Mutations in a nanobody designed against a gammaproteobacterial HNH endonuclease

The starting design was a nanobody (VHH) that sat with all three CDRs against a patch of helices and loops on its target, an HNH endonuclease from Gammaproteobacteria. All structures and binding effects described here were computed, and none was measured.

Target sequence: MAAKTIKEINNKYSYTDENPGGKTDASLVSCAQCENYNELQYIYNEKLKPYIDKSKFTEQKAITALEETCNELKNPRKRTDFYKTLSTKLNITIE

Starting nanobody: QVQLQESGGGLVQPGGSLRLSCAASGTTIRILPMGWYRQAPGKERELVASIKGERHIYYAESVEGRFTISRDNVKNTLYLQMNSLKPEDTAMYYCRDFFHESWGQGTQVTVSS

The predicted pose of the binder on its target:
Amino acid sequence: MAAKTIKEINNKYSYTDENPGGKTDASLVSCAQCENYNELQYIYNEKLKPYIDKSKFTEQKAITALEETCNELKNPRKRTDFYKTLSTKLNITIE
Amino acid sequence: QVQLQESGGGLVQPGGSLRLSCAASGTTIRILPMGWYRQAPGKERELVASIKGERHIYYAESVEGRFTISRDNVKNTLYLQMNSLKPEDTAMYYCRDFFHESWGQGTQVTVSS
């Protein structure tokens, strides 16, 4: 069932299963909610929303891309790989 | 554009303390994945400490128990409190914003008698 919100994506994952901690933890992307930190929401707001505001793609297309990226990249999800995969799916360049 | 500016480095005797600051602009760092790296002459840059959210903290084994990473959300500033400093801690210390993949310019810490 396709997610329509970032919360629906988050609900498919457990943070303790996603991020093992340690040296690389800050460099990894979690698809789950981490306490008061929602990485997917920050990626959406800071990296994708500007393109939605310019009508490059829709909100639903952005959420679908986030969901697909979470499904396609196995844990641990390197941030650089996550941003690269999103960039390809949405035909943009995420810095 | 995210900018990170470190400060608080200097010359200190072994056993001393310093607090490094990293003032961020262009973003709010509140709960973002942030960290401190250091690079000694002739060595690769190494992760010293990182923080994600409020409580997911990592310390390198060489500094655990002596260094504390924290942040002040009002001042939008990341800190590294360094206690019981050793000559081996001498390095350029860099602030890292993992979310934006941004670096600061660095602040020098020199520990010598």
């Amino acid at each position: 069932m396709a997610a329509k919100t970032i919360k629906e994506i988050n609900n498919k994952y457990s943070y303790t299963d996603e991020n093992p901690g340690g040296k690389t933890d800050a460099s990894l992307v979690s698809c789950a909610q981490c306490e008061n930190y929602n990485e997917l929401q920050y990626i959406y707001n800071e990296k994708l929303k500007p393109y939605i505001d310019k009508s490059k793609f829709t909100e639903q297309k952005a959420i679908t891309a986030l969901e697909e990226t979470c499904n396609e990249l196995k844990n641990p999800r390197k941030r650089t790989d996550f941003y690269k995969t999103l960039s390809t799916k949405l035909n943009i360049t995420i810095e | 554009q995210v900018q990170l500016q470190e400060s608080g480095g200097g010359l200190v005797q072994p056993g001393g303390s310093l607090r490094l600051s990293c003032a961020a602009s262009g973003t709010t760092i509140r709960i973002l994945p942030m960290g401190w790296y250091r690079q000694a002459p002739g060595k690769e840059r190494e992760l010293v400490a990182s923080i994600k959210g409020e409580r997911h903290i990592y310390y390198a084994e060489s500094v655990e128990g002596r260094f504390t990473i924290s942040r002040d959300n009002v001042k939008n500033t990341l800190y590294l409190q360094m206690n019981s400093l050793k000559p081996e801690d001498t390095a350029m210390y860099y602030c890292r914003d993992f979310f934006h993949e941004s670096w600061g310019q660095g602040t020098q810490v020199t520990v010598s008698s």

Residues are numbered sequentially along each chain, not by an antibody scheme. In CDR1, I31, L32 and P33 covered a patch around target Y37 and Y42. In CDR2, K52 hydrogen-bonded to the backbone of target D25 and L28, lay against Y37 and formed a salt bridge with E39, close to the like charge of R79. Binder E54 met target N36, binder H56 touched target Y15 and C34, and binder Y58 and framework L47 rested on the target loop around K23. In CDR3, F98 lay on target A26 and S27, and F99 on target Y42, I43, E46 and K47.

Trial 1, K52S in CDR2, was predicted to weaken binding greatly. The variant could not be placed on the target with confidence. Serine is short and uncharged, so it probably could not reach the target backbone or replace the salt bridge to E39. The starting design remained the running best.

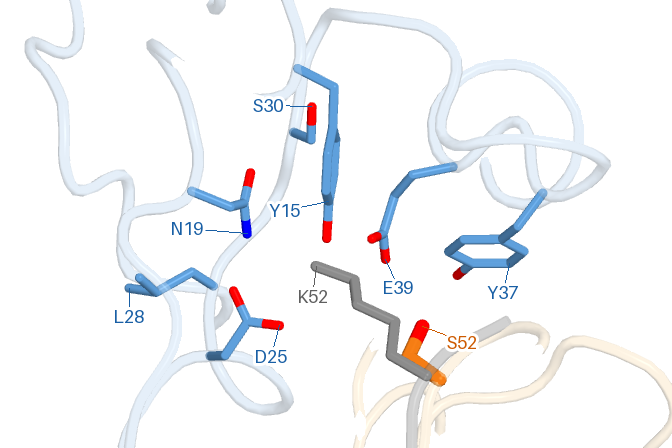
K52S near target D25, L28, Y37 and E39, with the old side chain in gray, the new one in orange and target residues in blue. These views use one predicted model apiece and draw its polar contacts as dashes; some don't hold up in repeat predictions, and the text doesn't count them.

In trial 2, R55H in CDR2 was predicted to be harmless but no improvement. The arginine had only grazed target E35, whereas histidine lay against it and hydrogen-bonded through both side chain and backbone. Binder K52 meanwhile lost its bond to target L28. The new contacts brought no net benefit, and the mutation was not kept.

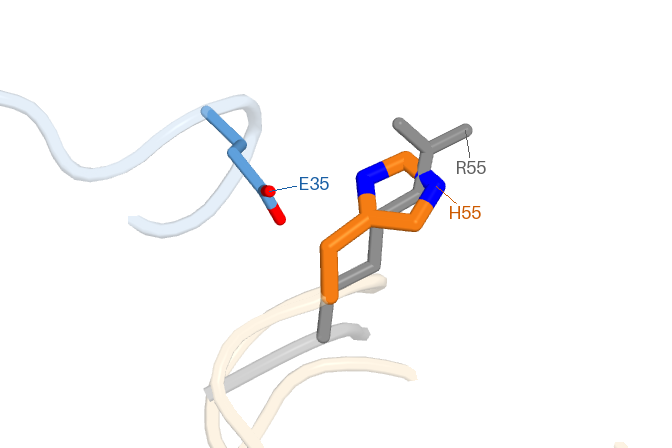
R55H beside target E35.

Trial 3 tested K52P+F98L, which was predicted to be very harmful. No reliable pose emerged. Proline lacks the lysine's amine and constrains the backbone, while leucine offers target A26 and S27 less surface than a phenyl ring. Either could have contributed, although trial 1 suggested that losing the lysine was enough.

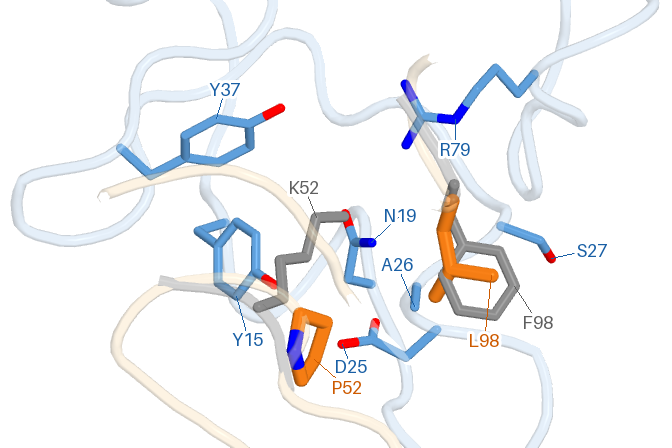
K52P+F98L laid onto the earlier pose, near target D25, A26, S27 and Y37.

F99W in CDR3, trial 4, was predicted to diminish binding sharply. Phenylalanine had fitted against the target helix bearing Y42, I43 and E46, and with tryptophan the binding mode became uncertain. Both side chains are aromatic, which suggests that the larger ring system was the wrong size or shape for this spot.

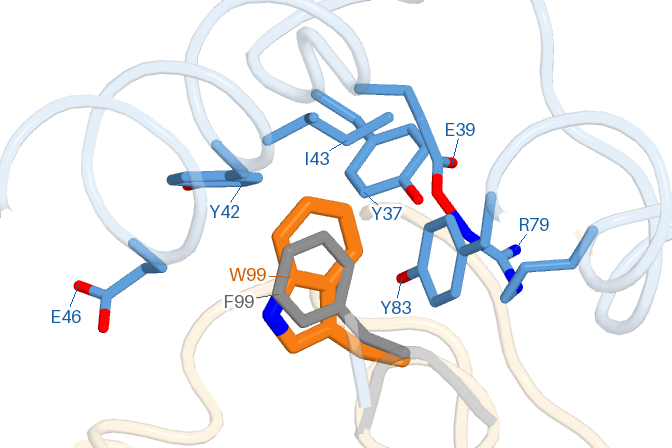
F99W among target Y42, I43, E46 and Y83.

Trial 5 combined K52E+Y58F+F98Y and was predicted to weaken binding severely. The complex could not be modelled with confidence. The aromatic swaps only removed or added a hydroxyl, whereas glutamate reversed a charge facing target D25 and E39. Repulsion there was a plausible cause, though it was not tested alone.

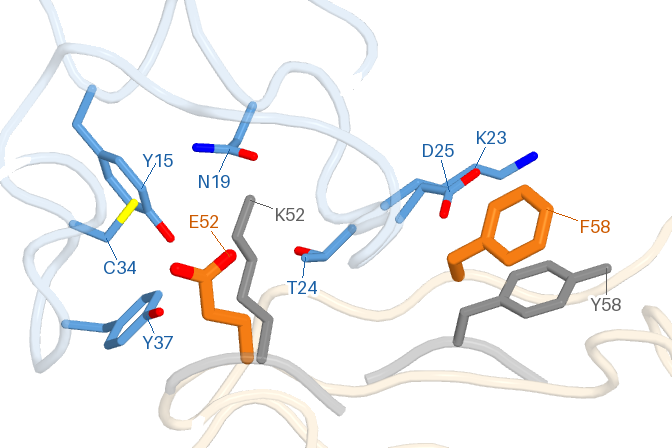
K52E+Y58F with target Y15, K23, D25 and Y37.

Trial 7's neighbouring position aside, trial 6 made the single mutation R55N, which was predicted to leave binding about the same. Asparagine, like arginine, only brushed target E35, and a new salt bridge from binder K52 to target D25 made no evident difference. Binder position 55 appeared to tolerate varied polar side chains. The arginine stayed.

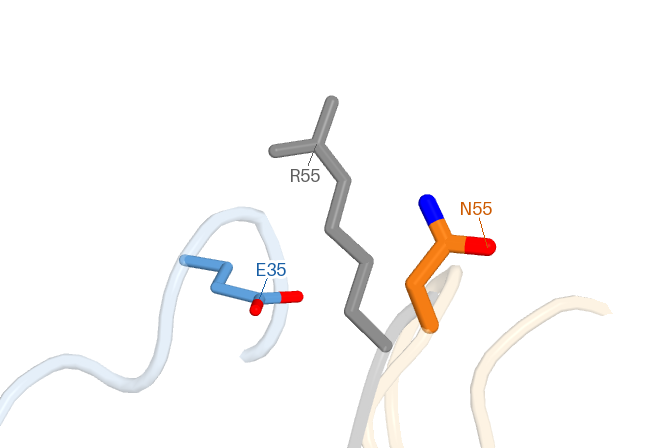
R55N next to target E35.

In trial 7, K52Y was predicted to be strongly harmful. The nanobody had no dependable placement. Tyrosine is long and can donate a hydrogen bond, but its rigid, neutral ring probably could not stand in for a slender, positive chain between target D25, Y37 and E39.

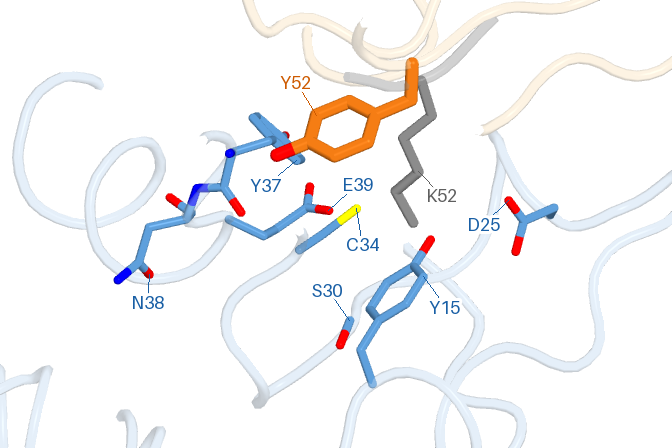
K52Y laid onto the earlier pose, among target D25, C34, Y37 and E39.

Trial 8 changed CDR1 with I31L+L32V+P33N and was predicted to diminish binding greatly. The original residues had covered target A26, N36, Y37 and Y42, and no trustworthy pose replaced that arrangement. Losing the proline may have loosened the loop, or the reshaped aliphatic side chains may have fitted the tyrosines poorly.

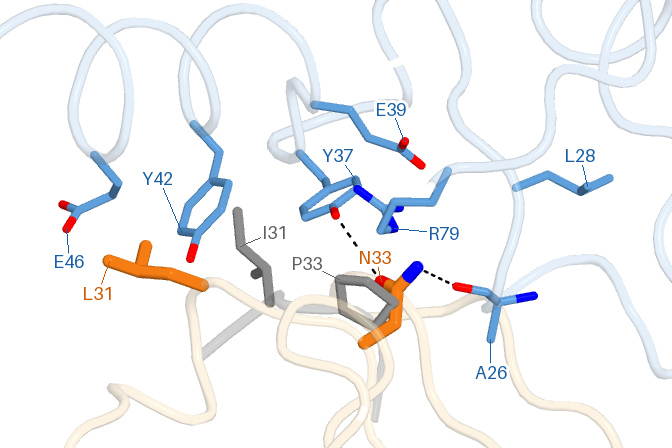
I31L+P33N near target A26, Y37 and Y42.

Trial 9, I31V+Y58Q, was predicted to strengthen binding. In CDR1, valine kept contact with target Y37 and Y42 but left N36. In CDR2, glutamine kept target G22 but left K23. Elsewhere, the backbones of binder E54 and R55 gained hydrogen bonds to target N36 and E35, respectively. Since both new side chains touched less, the benefit may have come from CDR2 settling differently, and neither mutation could be credited alone. This variant became the running best.

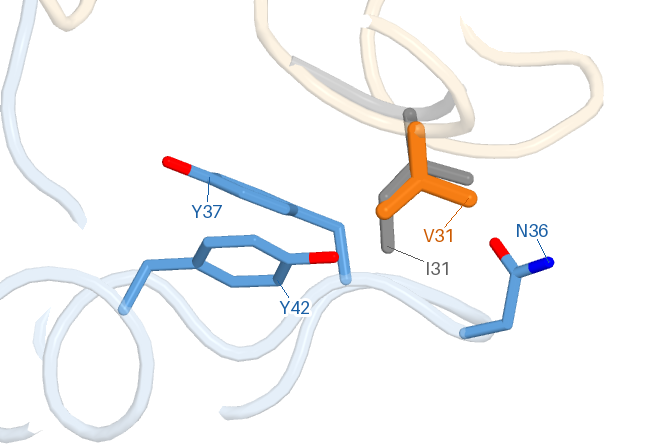
I31V with target N36, Y37 and Y42.

Adding I29Y+E54L in trial 10 was predicted to be very harmful. The modelled pose was unreliable. Binder I29 had made no steady target contact, so tyrosine there may have disturbed CDR1 itself. Binder E54 had bonded through its backbone to target E35 and N36, a polar setting that may not suit leucine.

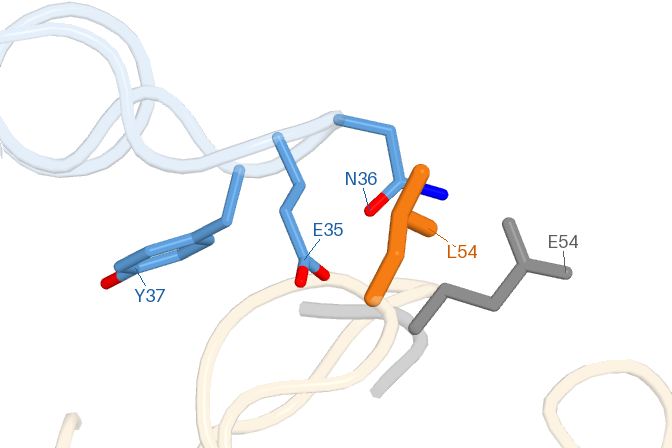
E54L laid onto the earlier pose, beside target E35, N36 and Y37.

Trial 11 introduced V31E+H56R+Q58Y, which was predicted to boost binding. In CDR2, histidine had hydrogen-bonded to target Y15 and D25. Arginine still lay on Y15, but formed a salt bridge with D25 and reached the backbone of target N19. Binder E31 hydrogen-bonded to target Y42, and the restored Y58 regained target K23. A long, positive side chain suits the surroundings of D25, making arginine a plausible contributor, although the mutations were not separated. All three went into the new running best.

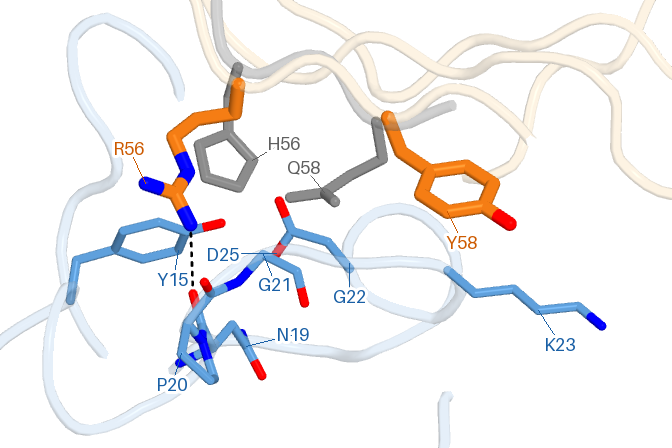
H56R+Q58Y with target Y15, N19, G22, K23 and D25.

In trial 12, F99V was predicted to weaken binding greatly. Valine still touched target Y42 but no longer reached I43, E46 or K47. A regained hydrogen bond from its backbone to target Y83 apparently could not make up for the ring's broad cover of the helix.

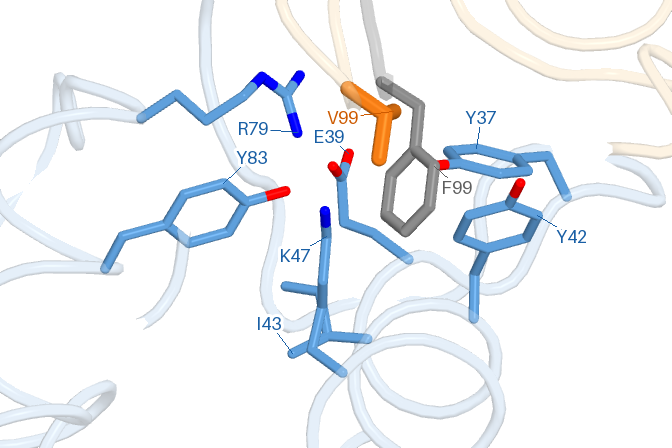
F99V near target Y42, I43, K47 and Y83.

L32F+S50M, trial 13, was predicted to be highly harmful. In CDR1, leucine had spanned target Y37 and Y42, whereas phenylalanine lay on Y42 and E46. In CDR2, methionine pressed on target A26, which serine had hardly reached. Binder E31, K52 and E54 lost contacts along the target loop from C34 to N36, suggesting that the added bulk shifted the nanobody.

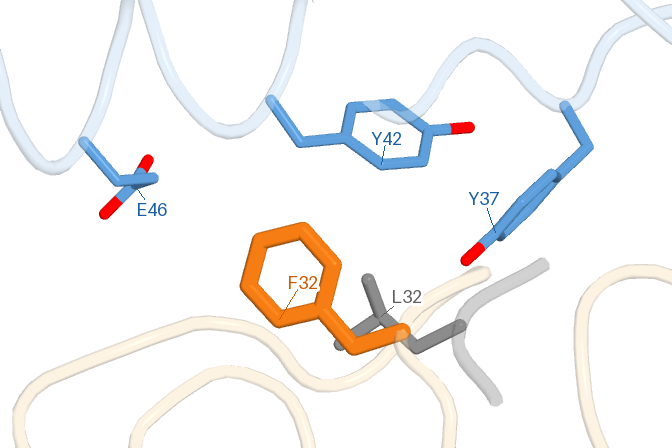
L32F beside target Y37, Y42 and E46.

Trial 14, L32E, was predicted to diminish binding severely. No convincing complex was found. The mutation probably traded favorable hydrophobic contact with target Y37 and Y42 for a partly buried negative charge near target E46.

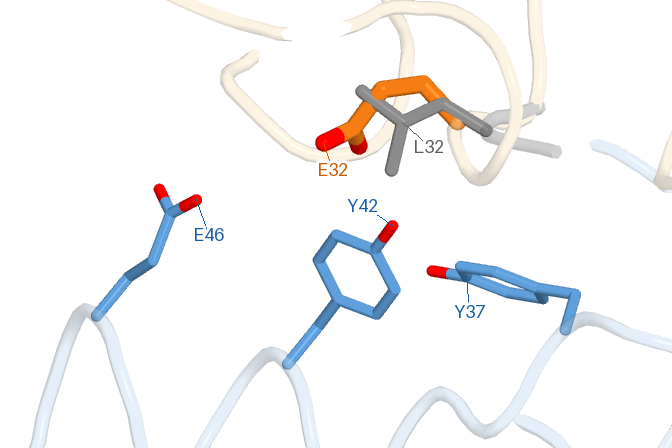
L32E laid onto the earlier pose, with target Y37, Y42 and E46.

In trial 15, S50Y was predicted to be harmful. Where serine had scarcely met target A26, tyrosine lay on G22, K23 and A26 and hydrogen-bonded to the G22 backbone. These added contacts did not explain the result, though crowding was one possibility.

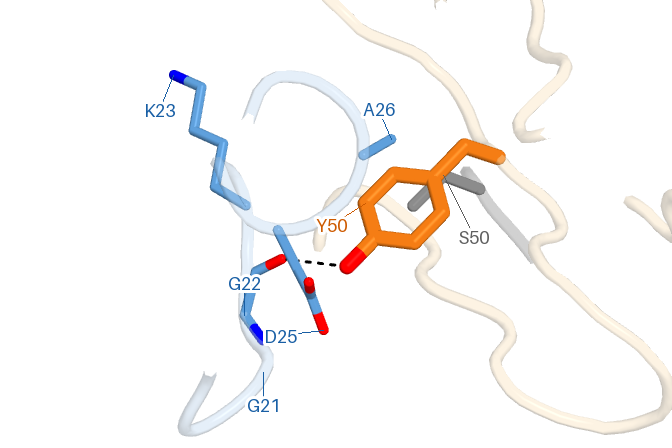
S50Y near target G22, K23 and A26.

Trial 16 altered CDR2 with E54A+R55H+R56H and was predicted to weaken binding. Binder A54 and H55 both hydrogen-bonded to target E35, but H56 lacked the arginine's salt bridge to target D25 and its bond to N19. Since R55H had been neutral earlier, losing R56 was a likely cause, though E54A may have contributed.

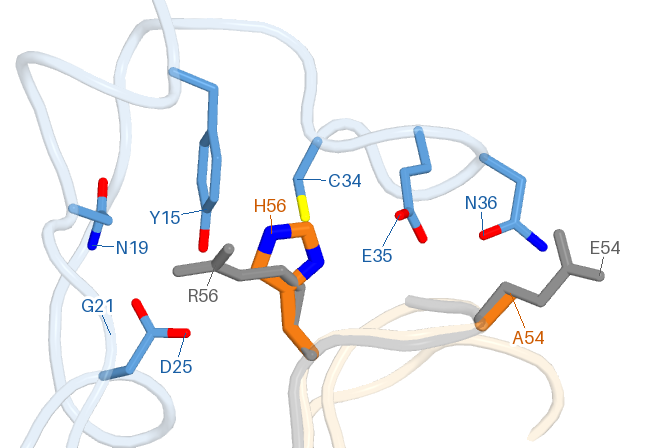
E54A+R56H with target Y15, N19, D25, E35 and N36.

Trial 17, E31G, was predicted to be helpful. Glycine gave up the glutamate's hydrogen bond to target Y42 and only skimmed N36 and Y37, while binder E54 gained a hydrogen bond to target N36. Removing the side chain may have spared the cost of burying a charge, or let CDR1 relax. The variant became the running best.

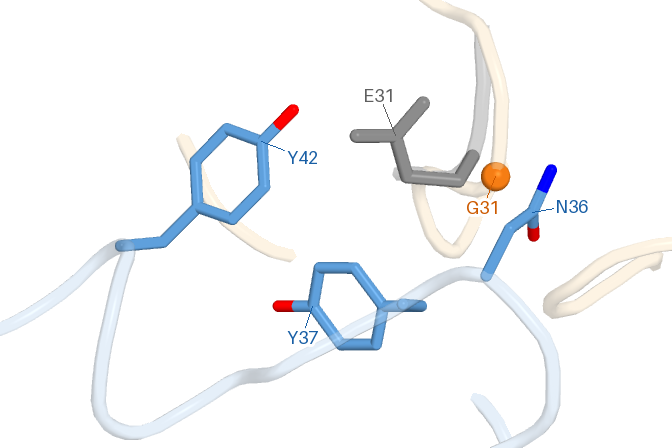
E31G beside target N36, Y37 and Y42.

In trial 18, F98Y+F99M was predicted to diminish binding greatly. Tyrosine kept the contacts with target A26 and S27, while methionine held Y42 and I43 but lost E46. Binder K52 also left target C34, and binder E101 left target R79. Losing the phenyl ring at position 99 would fit the earlier trials there, but the added hydroxyl at 98 could not be ruled out.

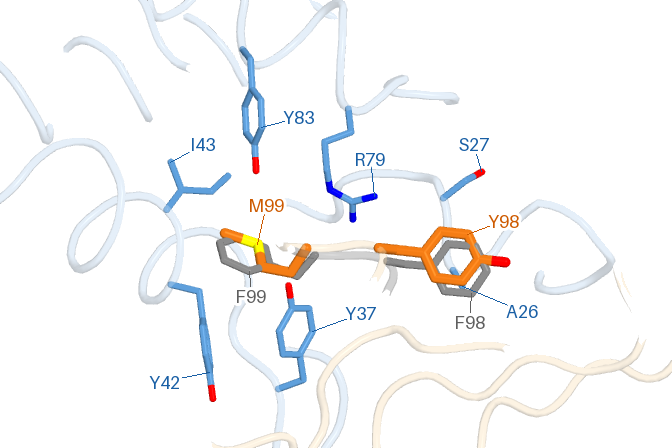
F98Y+F99M with target A26, S27, Y42, I43 and Y83.

The best design overall came from trial 17. It differed from the start by I31G+H56R, a pair predicted to strengthen binding greatly, and its interface was modelled with confidence.

Final nanobody: QVQLQESGGGLVQPGGSLRLSCAASGTTIRGLPMGWYRQAPGKERELVASIKGERRIYYAESVEGRFTISRDNVKNTLYLQMNSLKPEDTAMYYCRDFFHESWGQGTQVTVSS

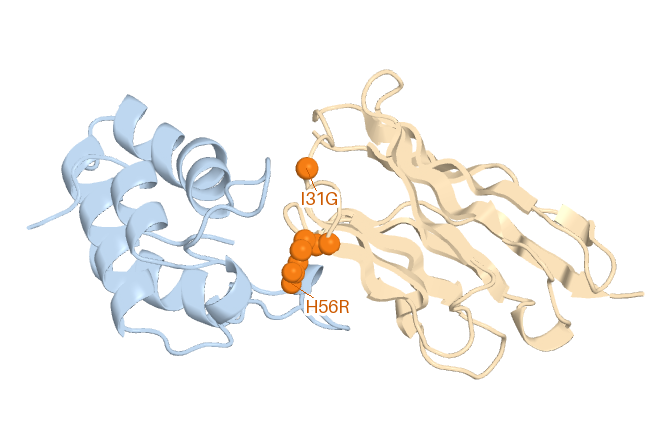
The whole final complex, with the target in pale blue, the binder in pale orange and the changes I31G+H56R as orange spheres.

The predictions favored a binder with long, positive side chains in CDR2: K52 bonding to the backbone of target D25 and L28, and R56 pairing with D25 and reaching N19. They also favored closely sized hydrophobic residues, with L32 across target Y37 and Y42 and F99 on the helix at Y42, I43 and E46. Binder P33, Y58 and F98 supplied further packing, though none was mutated alone. Position 31 did best as glycine, and position 55 accepted other polar residues. The changes to avoid were replacing K52 or F99, putting a negative charge at 32 and adding bulk at 50, even where the new side chain made more contacts.